# Side-chain edits in a minibinder against Tautonia cytochrome c

The surface covered on Tautonia cytochrome c was mostly helical, running along the last stretch of the target sequence and taking in a few earlier residues. It mixed charged, polar and nonpolar side chains.

Target sequence: MRRSIPAATLATLALAMPLAARPRSGDDPPPIKQIMETLNKGPDSLTAAIGRNLDKSDPDWVALGEQCREYEANVEQLGRNVPPRGEPASWSRLTTAYLGNARALSAAVKAQDRQAALAAHGKIEQACARCHVNHKP

Starting binder, 72 residues: MSKISSSEREELESKAQDFLERFIATSSLEELFELLDNFEELQDKYADSAEAQKLLRRYMGAALPYLFKNNQ

A model of the two together, with the target as the first chain:
């Protein structure tokens, strides 16, 4: 009896490890509400701060670069969430387009291209309406 | 860097104003999607004009607060 325990114990530990290895909460994206607060809530939101900077005749391109990197990271996490309502295919398509617009904004800011940055920011604002109509409860 | 003529700007602003008025008034999700599609076409058409993009951003910004009145 006891001479067989090491092999059975090893096999049991191996089987138990996959169950204990299920995703930690750190592997899940932040909740949609938290992401939306960072992106859009109040005058200190990334969307508002980026918009104010772009409206200047001489934008602060260094600050914009930092803001756009954080913006892009949050939009990427948004696409990893499950939609609270509406079709998953619509969510995937809309969040992919939103991330594309965020990346276009980042690229425009890196190039200090105000026209391209204004266009990308406008697309981002339009995307807010489209996604909310389809997916906000 | 494309600039738009005074005539072109006036036409663009007329289209953006029509978008805003219809966005506020509509209770139809189908019309709302059509309005957003048409607005995106304007954004794409004038992508090379900072003046046009600032105008369009102003009208979209004015429209967004009404989103929840028309979305059930």
């Amino acid at each position: 009896m006891r001479r067989s325990i090491p092999a059975a114990t090893l096999a049991t530990l191996a089987l138990a490890m996959p169950l204990a290895a299920r995703p930690r909460s750190g592997d899940d994206p932040p909740p949609i509400k938290q992401i939306m607060e960072t992106l859009n809530k109040g005058p200190d939101s990334l969307t508002a701060a980026i918009g104010r900077n772009l409206d200047k005749s001489d934008p602060d391109w260094v600050a914009l670069g930092e803001q756009c990197r954080e913006y892009e990271a949050n939009v990427e996490q948004l696409g990893r969430n499950v939609p609270p309502r509406g079709e998953p295919a619509s969510w995937s398509r809309l969040t992919t387009a939103y991330l594309g617009n965020a990346r276009a904004l980042s690229a425009a800011v890196k190039a200090q291209d105000r026209q391209a940055a204004l266009a990308a920011h406008g697309k981002i604002e339009q995307a807010c309406a489209r996604c909310h109509v389809n997916h906000k409860p | 860097m494309s600039k738009i003529s005074s005539s072109e700007r006036e036409e663009l602003e007329s289209k953006a104003q029509d978008f805003l008025e219809r966005f506020i008034a509509t209770s139809s999700l189908e019309e709302l999607f059509e309005l957003l599609d048409n607005f995106e076409e304007l954004q794409d058409k004038y992508a090379d004009s900072a003046e046009a993009q600032k105008l369009l951003r102003r009208y979209m910004g004015a429209a967004l607060p009404y989103l929840f009145k028309n979305n059930q």

All structures and effects on binding were computed, and none was measured. Each design was made from the baseline, the best design up to that point, and compared with it.

## 1. L29E/F39S

With L29E/F39S, the predicted association with the target deteriorated. Both edits replaced hydrophobic side chains in binder helix 2 with polar ones. Neither this design nor the starting binder could be placed reliably on the target, so contacts offered no explanation. The starting binder remained the baseline.

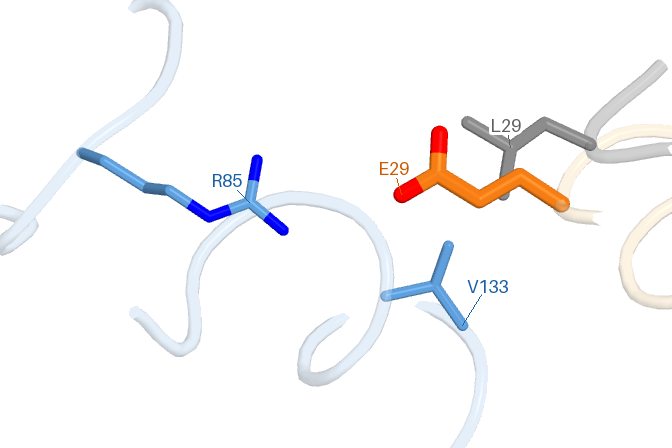
L29E near target Arg85 and Val133, with the old side chain gray, the new one orange and target residues blue. Only one of the repeated predictions is pictured each time, with dashes for its possible hydrogen bonds; the text follows the consensus of the predictions, so the two can differ.

## 2. A50K

A50K rendered the binder less potent in the prediction. It put a long, positive side chain into helix 3, but the binding mode was still unresolved and the cause unclear. The edit was dropped.

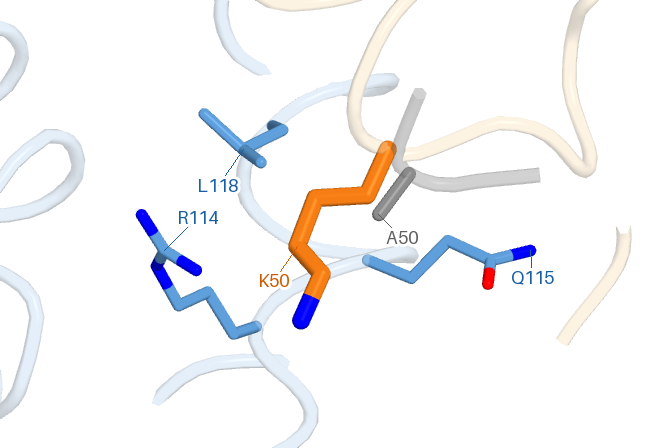
A50K near target Arg114, Gln115 and Leu118.

## 3. K54I

Checked computationally, K54I looked like an upgrade. The binder now took a defined position, with Ile54 of helix 3 against target Leu118. A branched hydrocarbon probably suited that leucine better than a charged lysine did. This design became the baseline.

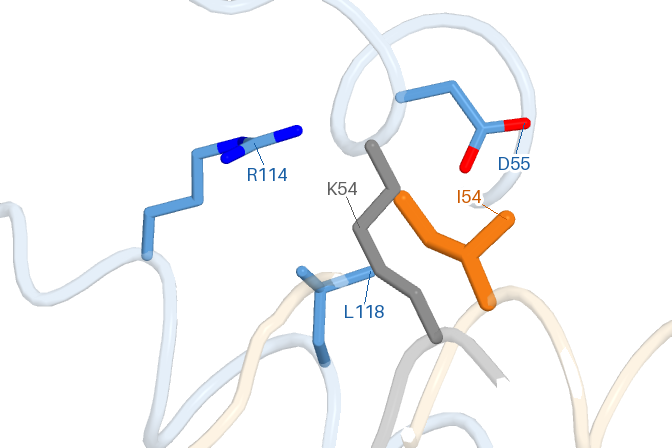
K54I with target Asp55, Arg114 and Leu118.

## 4. L29P/E40D/D48N

On this prediction, L29P/E40D/D48N made binding stronger. In helix 2, Pro29 only grazed target Val133, where leucine had packed. The shorter Asp40 kept the salt bridge to target Lys123 and the hydrogen bond to Gln126, but lost the bridge to Arg130. Loop residue 48 retained its backbone hydrogen bond with target Gln115.

Binder Gln43 gained a hydrogen bond to target Gln126, while binder Leu36 and Phe68 lost contacts with target Gln126 and Lys136, respectively. No single edit could be credited, and all three were carried forward.

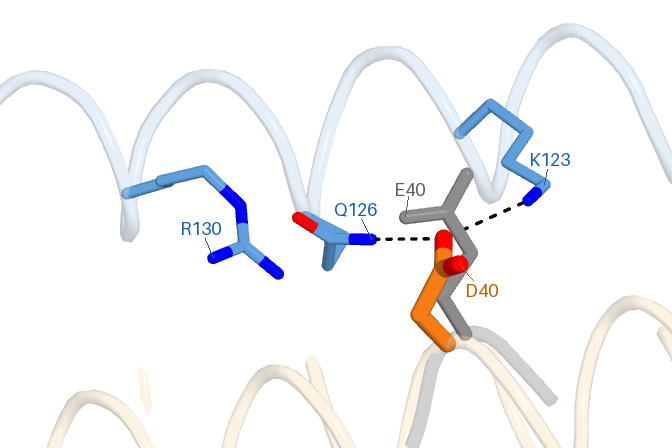
E40D with target Lys123, Gln126 and Arg130.

## 5. Q43M

When Q43M was applied, modelled binding weakened sharply. Gln43 in helix 2 had hydrogen-bonded to target Gln126 and the backbone of Gly122. Methionine packed on target Gly122 and Lys123 but made neither bond, and binder Asp40 also lost its bond to Gln126. The amide appeared to support a polar network that packing could not replace. Gln43 was retained.

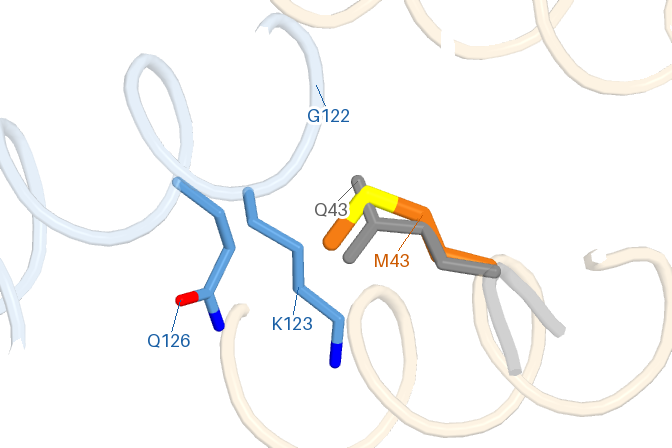
Q43M with target Gly122, Lys123 and Gln126.

## 6. R57V

With R57V, the computed association deteriorated. From helix 3, Arg57 had formed a salt bridge with target Asp55, hydrogen-bonded to His121 and the Gly51 backbone, and rested on Leu118, His121 and Gly122. Valine merely brushed target His121, Gly122 and Glu125, presumably lacking both the reach and the charged tip. The baseline kept arginine.

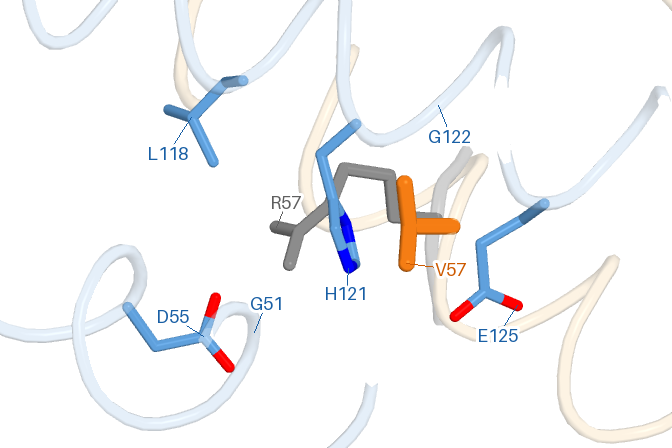
R57V with target Gly51, Asp55, Leu118, His121, Gly122 and Glu125.

## 7. N48G

N48G left the binder's predicted potency about the same. The backbone hydrogen bond between this loop position and target Gln115 gave way to a glancing contact, suggesting that it had contributed little. The edit was not adopted.

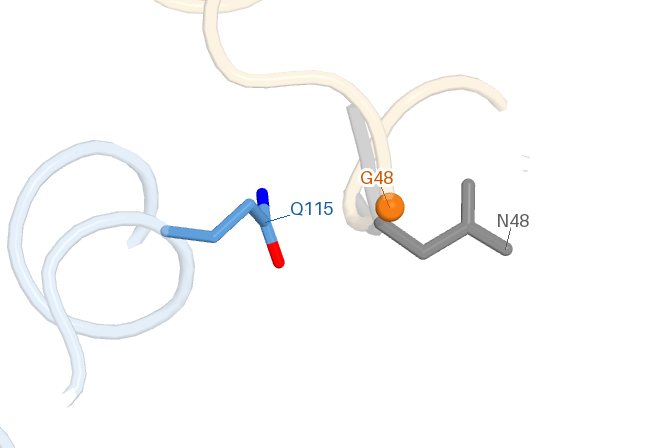
N48G beside target Gln115.

## 8. F68I

In the model, F68I made little difference. Phe68 in helix 3 had lain against target His132, whereas isoleucine found no lasting partner. The aromatic contact seemed dispensable, although the baseline stayed as it was.

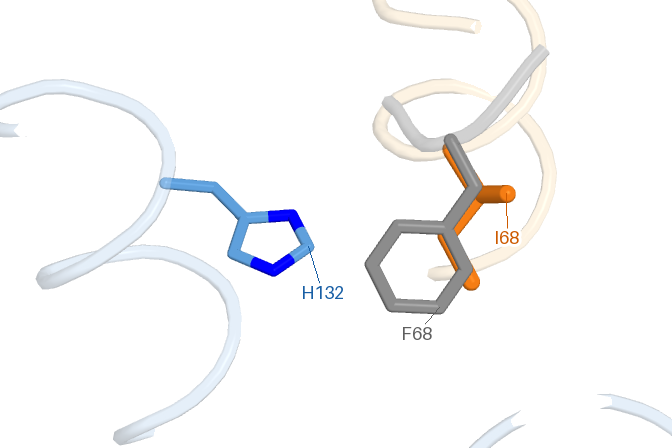
F68I beside target His132.

## 9. F33E/A50N

F33E/A50N was predicted to make binding stronger. Phe33 in helix 2 had packed on target Val133 and Asn134. Glutamate instead formed a salt bridge with Arg130 and a hydrogen bond to Asn134. In helix 3, Asn50 settled against target Gln115 and Leu118, which alanine had scarcely reached.

Binder Phe39 and Asp40 also gained packing on target Gln126, while binder Gln43 and Asn48 lost hydrogen bonds with target Gly122 and Gln115, respectively. Charge pairing, closer packing or both may have helped. The pair entered the baseline together.

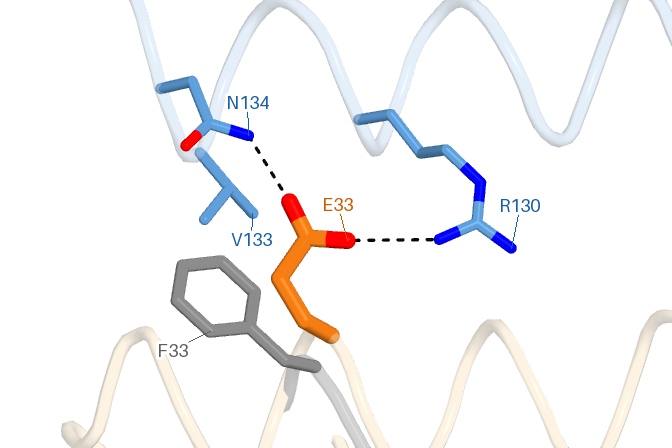
F33E with target Arg130, Val133 and Asn134.

## 10. L32D/E33Q/N48T

When L32D/E33Q/N48T was applied, computed binding weakened. Asp32 in helix 2 still met target Val133, but placed a charge where leucine had offered a nonpolar surface. Neutral Gln33 reduced the salt bridge with target Arg130 to a hydrogen bond and lost the bond to Asn134. Thr48 lay closer against target Gln115 than asparagine had. Either helix edit could plausibly have caused the decline, but they were not separated, and all three were discarded.

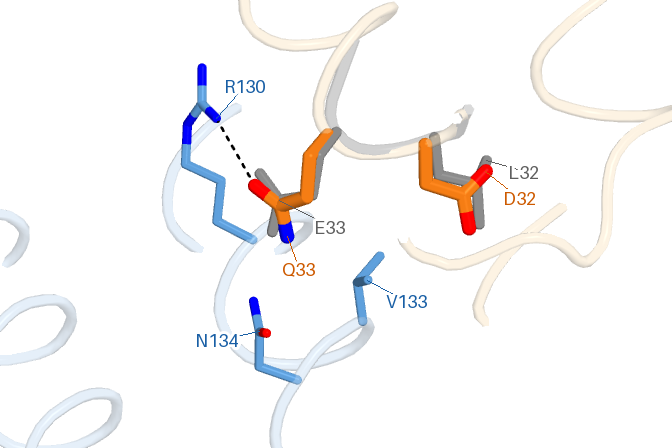
L32D/E33Q with target Arg130, Val133 and Asn134.

## 11. Q53M

With Q53M, the predicted association improved. Gln53 in helix 3 had only skimmed target Leu118 and Ala119, whereas methionine packed on Leu118. Binder Ile54 also gained contact with target Asp55, and binder Phe39 lost contact with target Gln126. Nonpolar cover over Leu118 again seemed to help, and Met53 was kept.

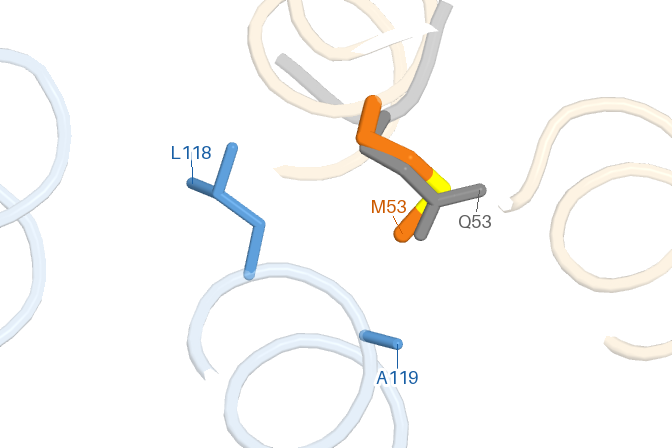
Q53M with target Leu118 and Ala119.

## 12. Q43M

On the updated baseline, Q43M rendered the binder less potent in the model. Methionine packed on target Gly122, Lys123 and Gln126, but the hydrogen bonds to Gln126 from binder positions 40 and 43 both disappeared. New bonds from binder Leu36 and Asn48 apparently did not compensate. The loss was milder than in design 5, and glutamine again stayed.

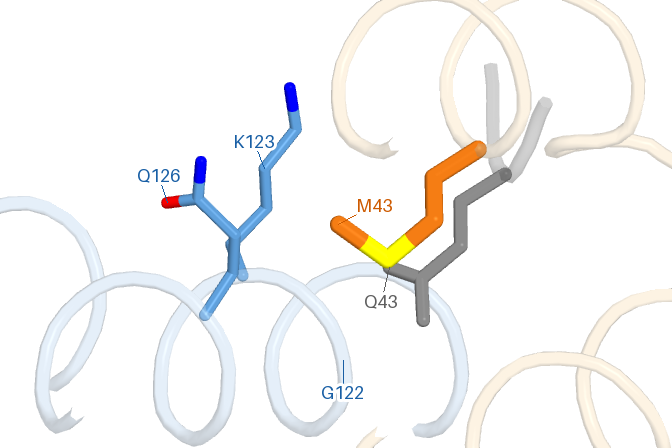
Q43M on the updated baseline, with target Gly122, Lys123 and Gln126.

## 13. M1N

M1N looked like an upgrade in the computation. Both the old and new N-terminal residues made only marginal contact with target Gln115, so the interface did not explain the gain. Asn1 was carried forward.

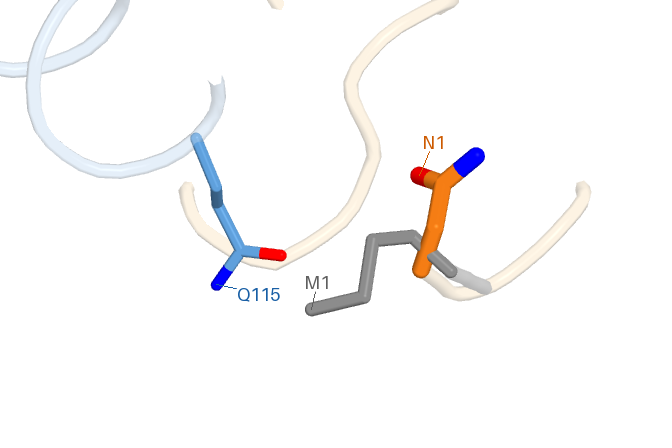
M1N near target Gln115.

## 14. D40E

On this prediction, D40E made binding much weaker. Restoring the longer acid kept the salt bridge to target Lys123 and added one to Arg130. However, binder positions 40 and 43 both lost their hydrogen bonds to target Gln126, and binder Ile54 left target Asp55. The fit around Gln126 probably mattered more than an extra charge pair. Asp40 was retained.

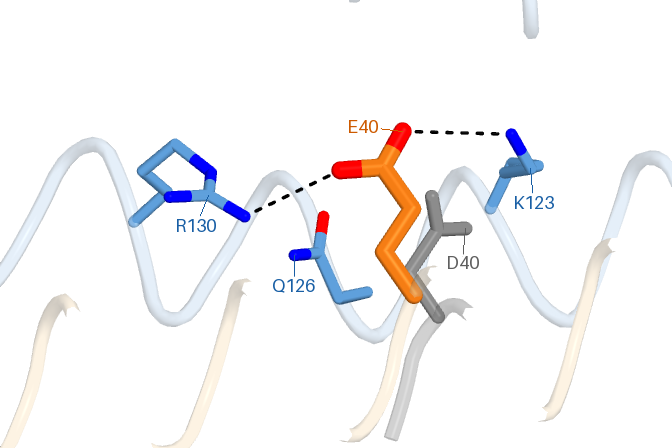
D40E with target Lys123, Gln126 and Arg130.

## 15. R58T

When R58T was applied, modelled binding persisted essentially unchanged. Threonine in helix 3 gave up the salt bridge from Arg58 to target Asp55 and made no stable replacement. That bridge may have been redundant, since binder Arg57 paired with the same acid. The edit was not taken up.

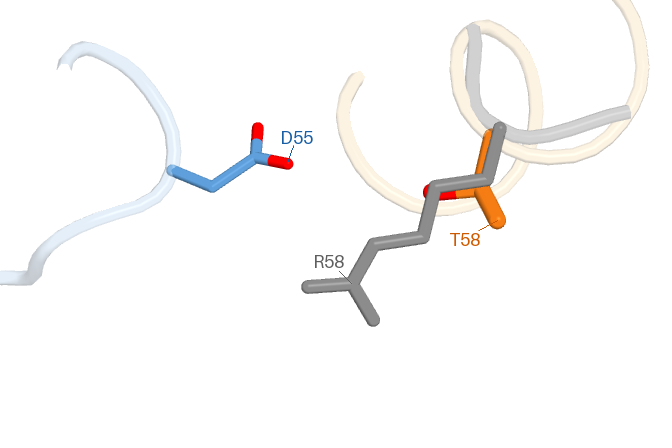
R58T beside target Asp55.

## 16. D44Q

With D44Q, the predicted association held. Asp44 in helix 2 had formed a salt bridge with target Lys123, which glutamine hardly contacted. Binder Asp40 may have been partner enough for that lysine. The baseline was unchanged.

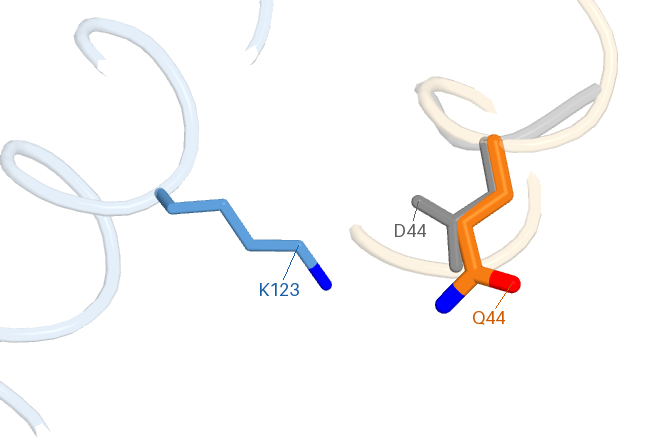
D44Q beside target Lys123.

## 17. D40W

D40W lowered the binder's predicted potency. Tryptophan lay against target Lys123 and Gln126 without aspartate's salt bridge or hydrogen bond. Binder Gln43 also lost its hold on target Gly122 and Gln126, and binder Asp44 its bridge to Lys123. As with glutamate, a larger side chain seemed to disrupt the Gln126 network, though the contacts did not show why glutamate had cost more. The edit was dropped.

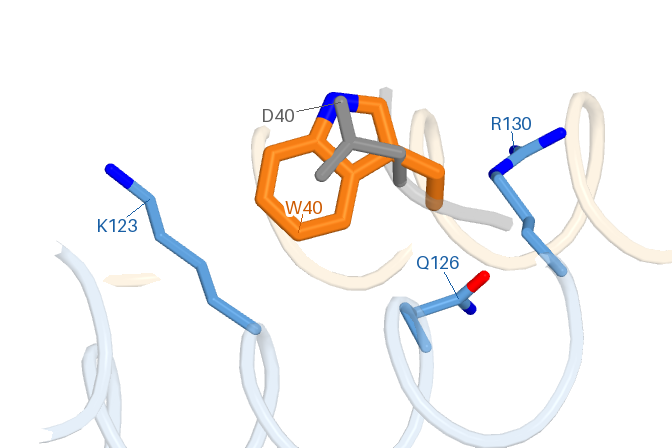
D40W with target Lys123, Gln126 and Arg130.

## The final design and the target's preferences

Design 13, carrying M1N/L29P/F33E/E40D/D48N/A50N/Q53M/K54I, was the best overall. It had a well-defined modelled interface and was predicted to bind far better than the starting binder.

Final binder: NSKISSSEREELESKAQDFLERFIATSSPEELEELLDNFDELQDKYANSNEAMILLRRYMGAALPYLFKNNQ

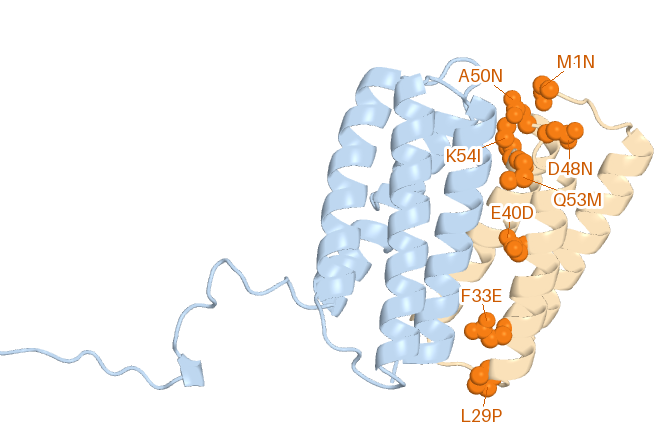
The final complex, with the target pale blue, the binder pale orange and side chains that differ from the start as orange spheres.

On binder helix 3, the predictions favored nonpolar Met53 and Ile54 over target Leu118, beside a long, positive Arg57 reaching target Asp55, His121 and Gly51. Binder Met60, Leu64 and Leu67 extended the packing along target Glu125 to His132, but were never varied.

On helix 2, they favored short, acidic Asp40 and the amide of Gln43, both hydrogen-bonded to target Gln126, with Asp40 also pairing with Lys123. An acid at binder position 33 facing target Arg130, and leucine at 32 against target Val133, had weaker support because they were changed only in combination.

Binder positions 44, 48, 58 and 68 each tolerated the loss of a contact. The changes to avoid, on these predictions, were enlarging Asp40, replacing the Gln43 amide with a hydrophobic side chain, and shortening Arg57 to a nonpolar residue.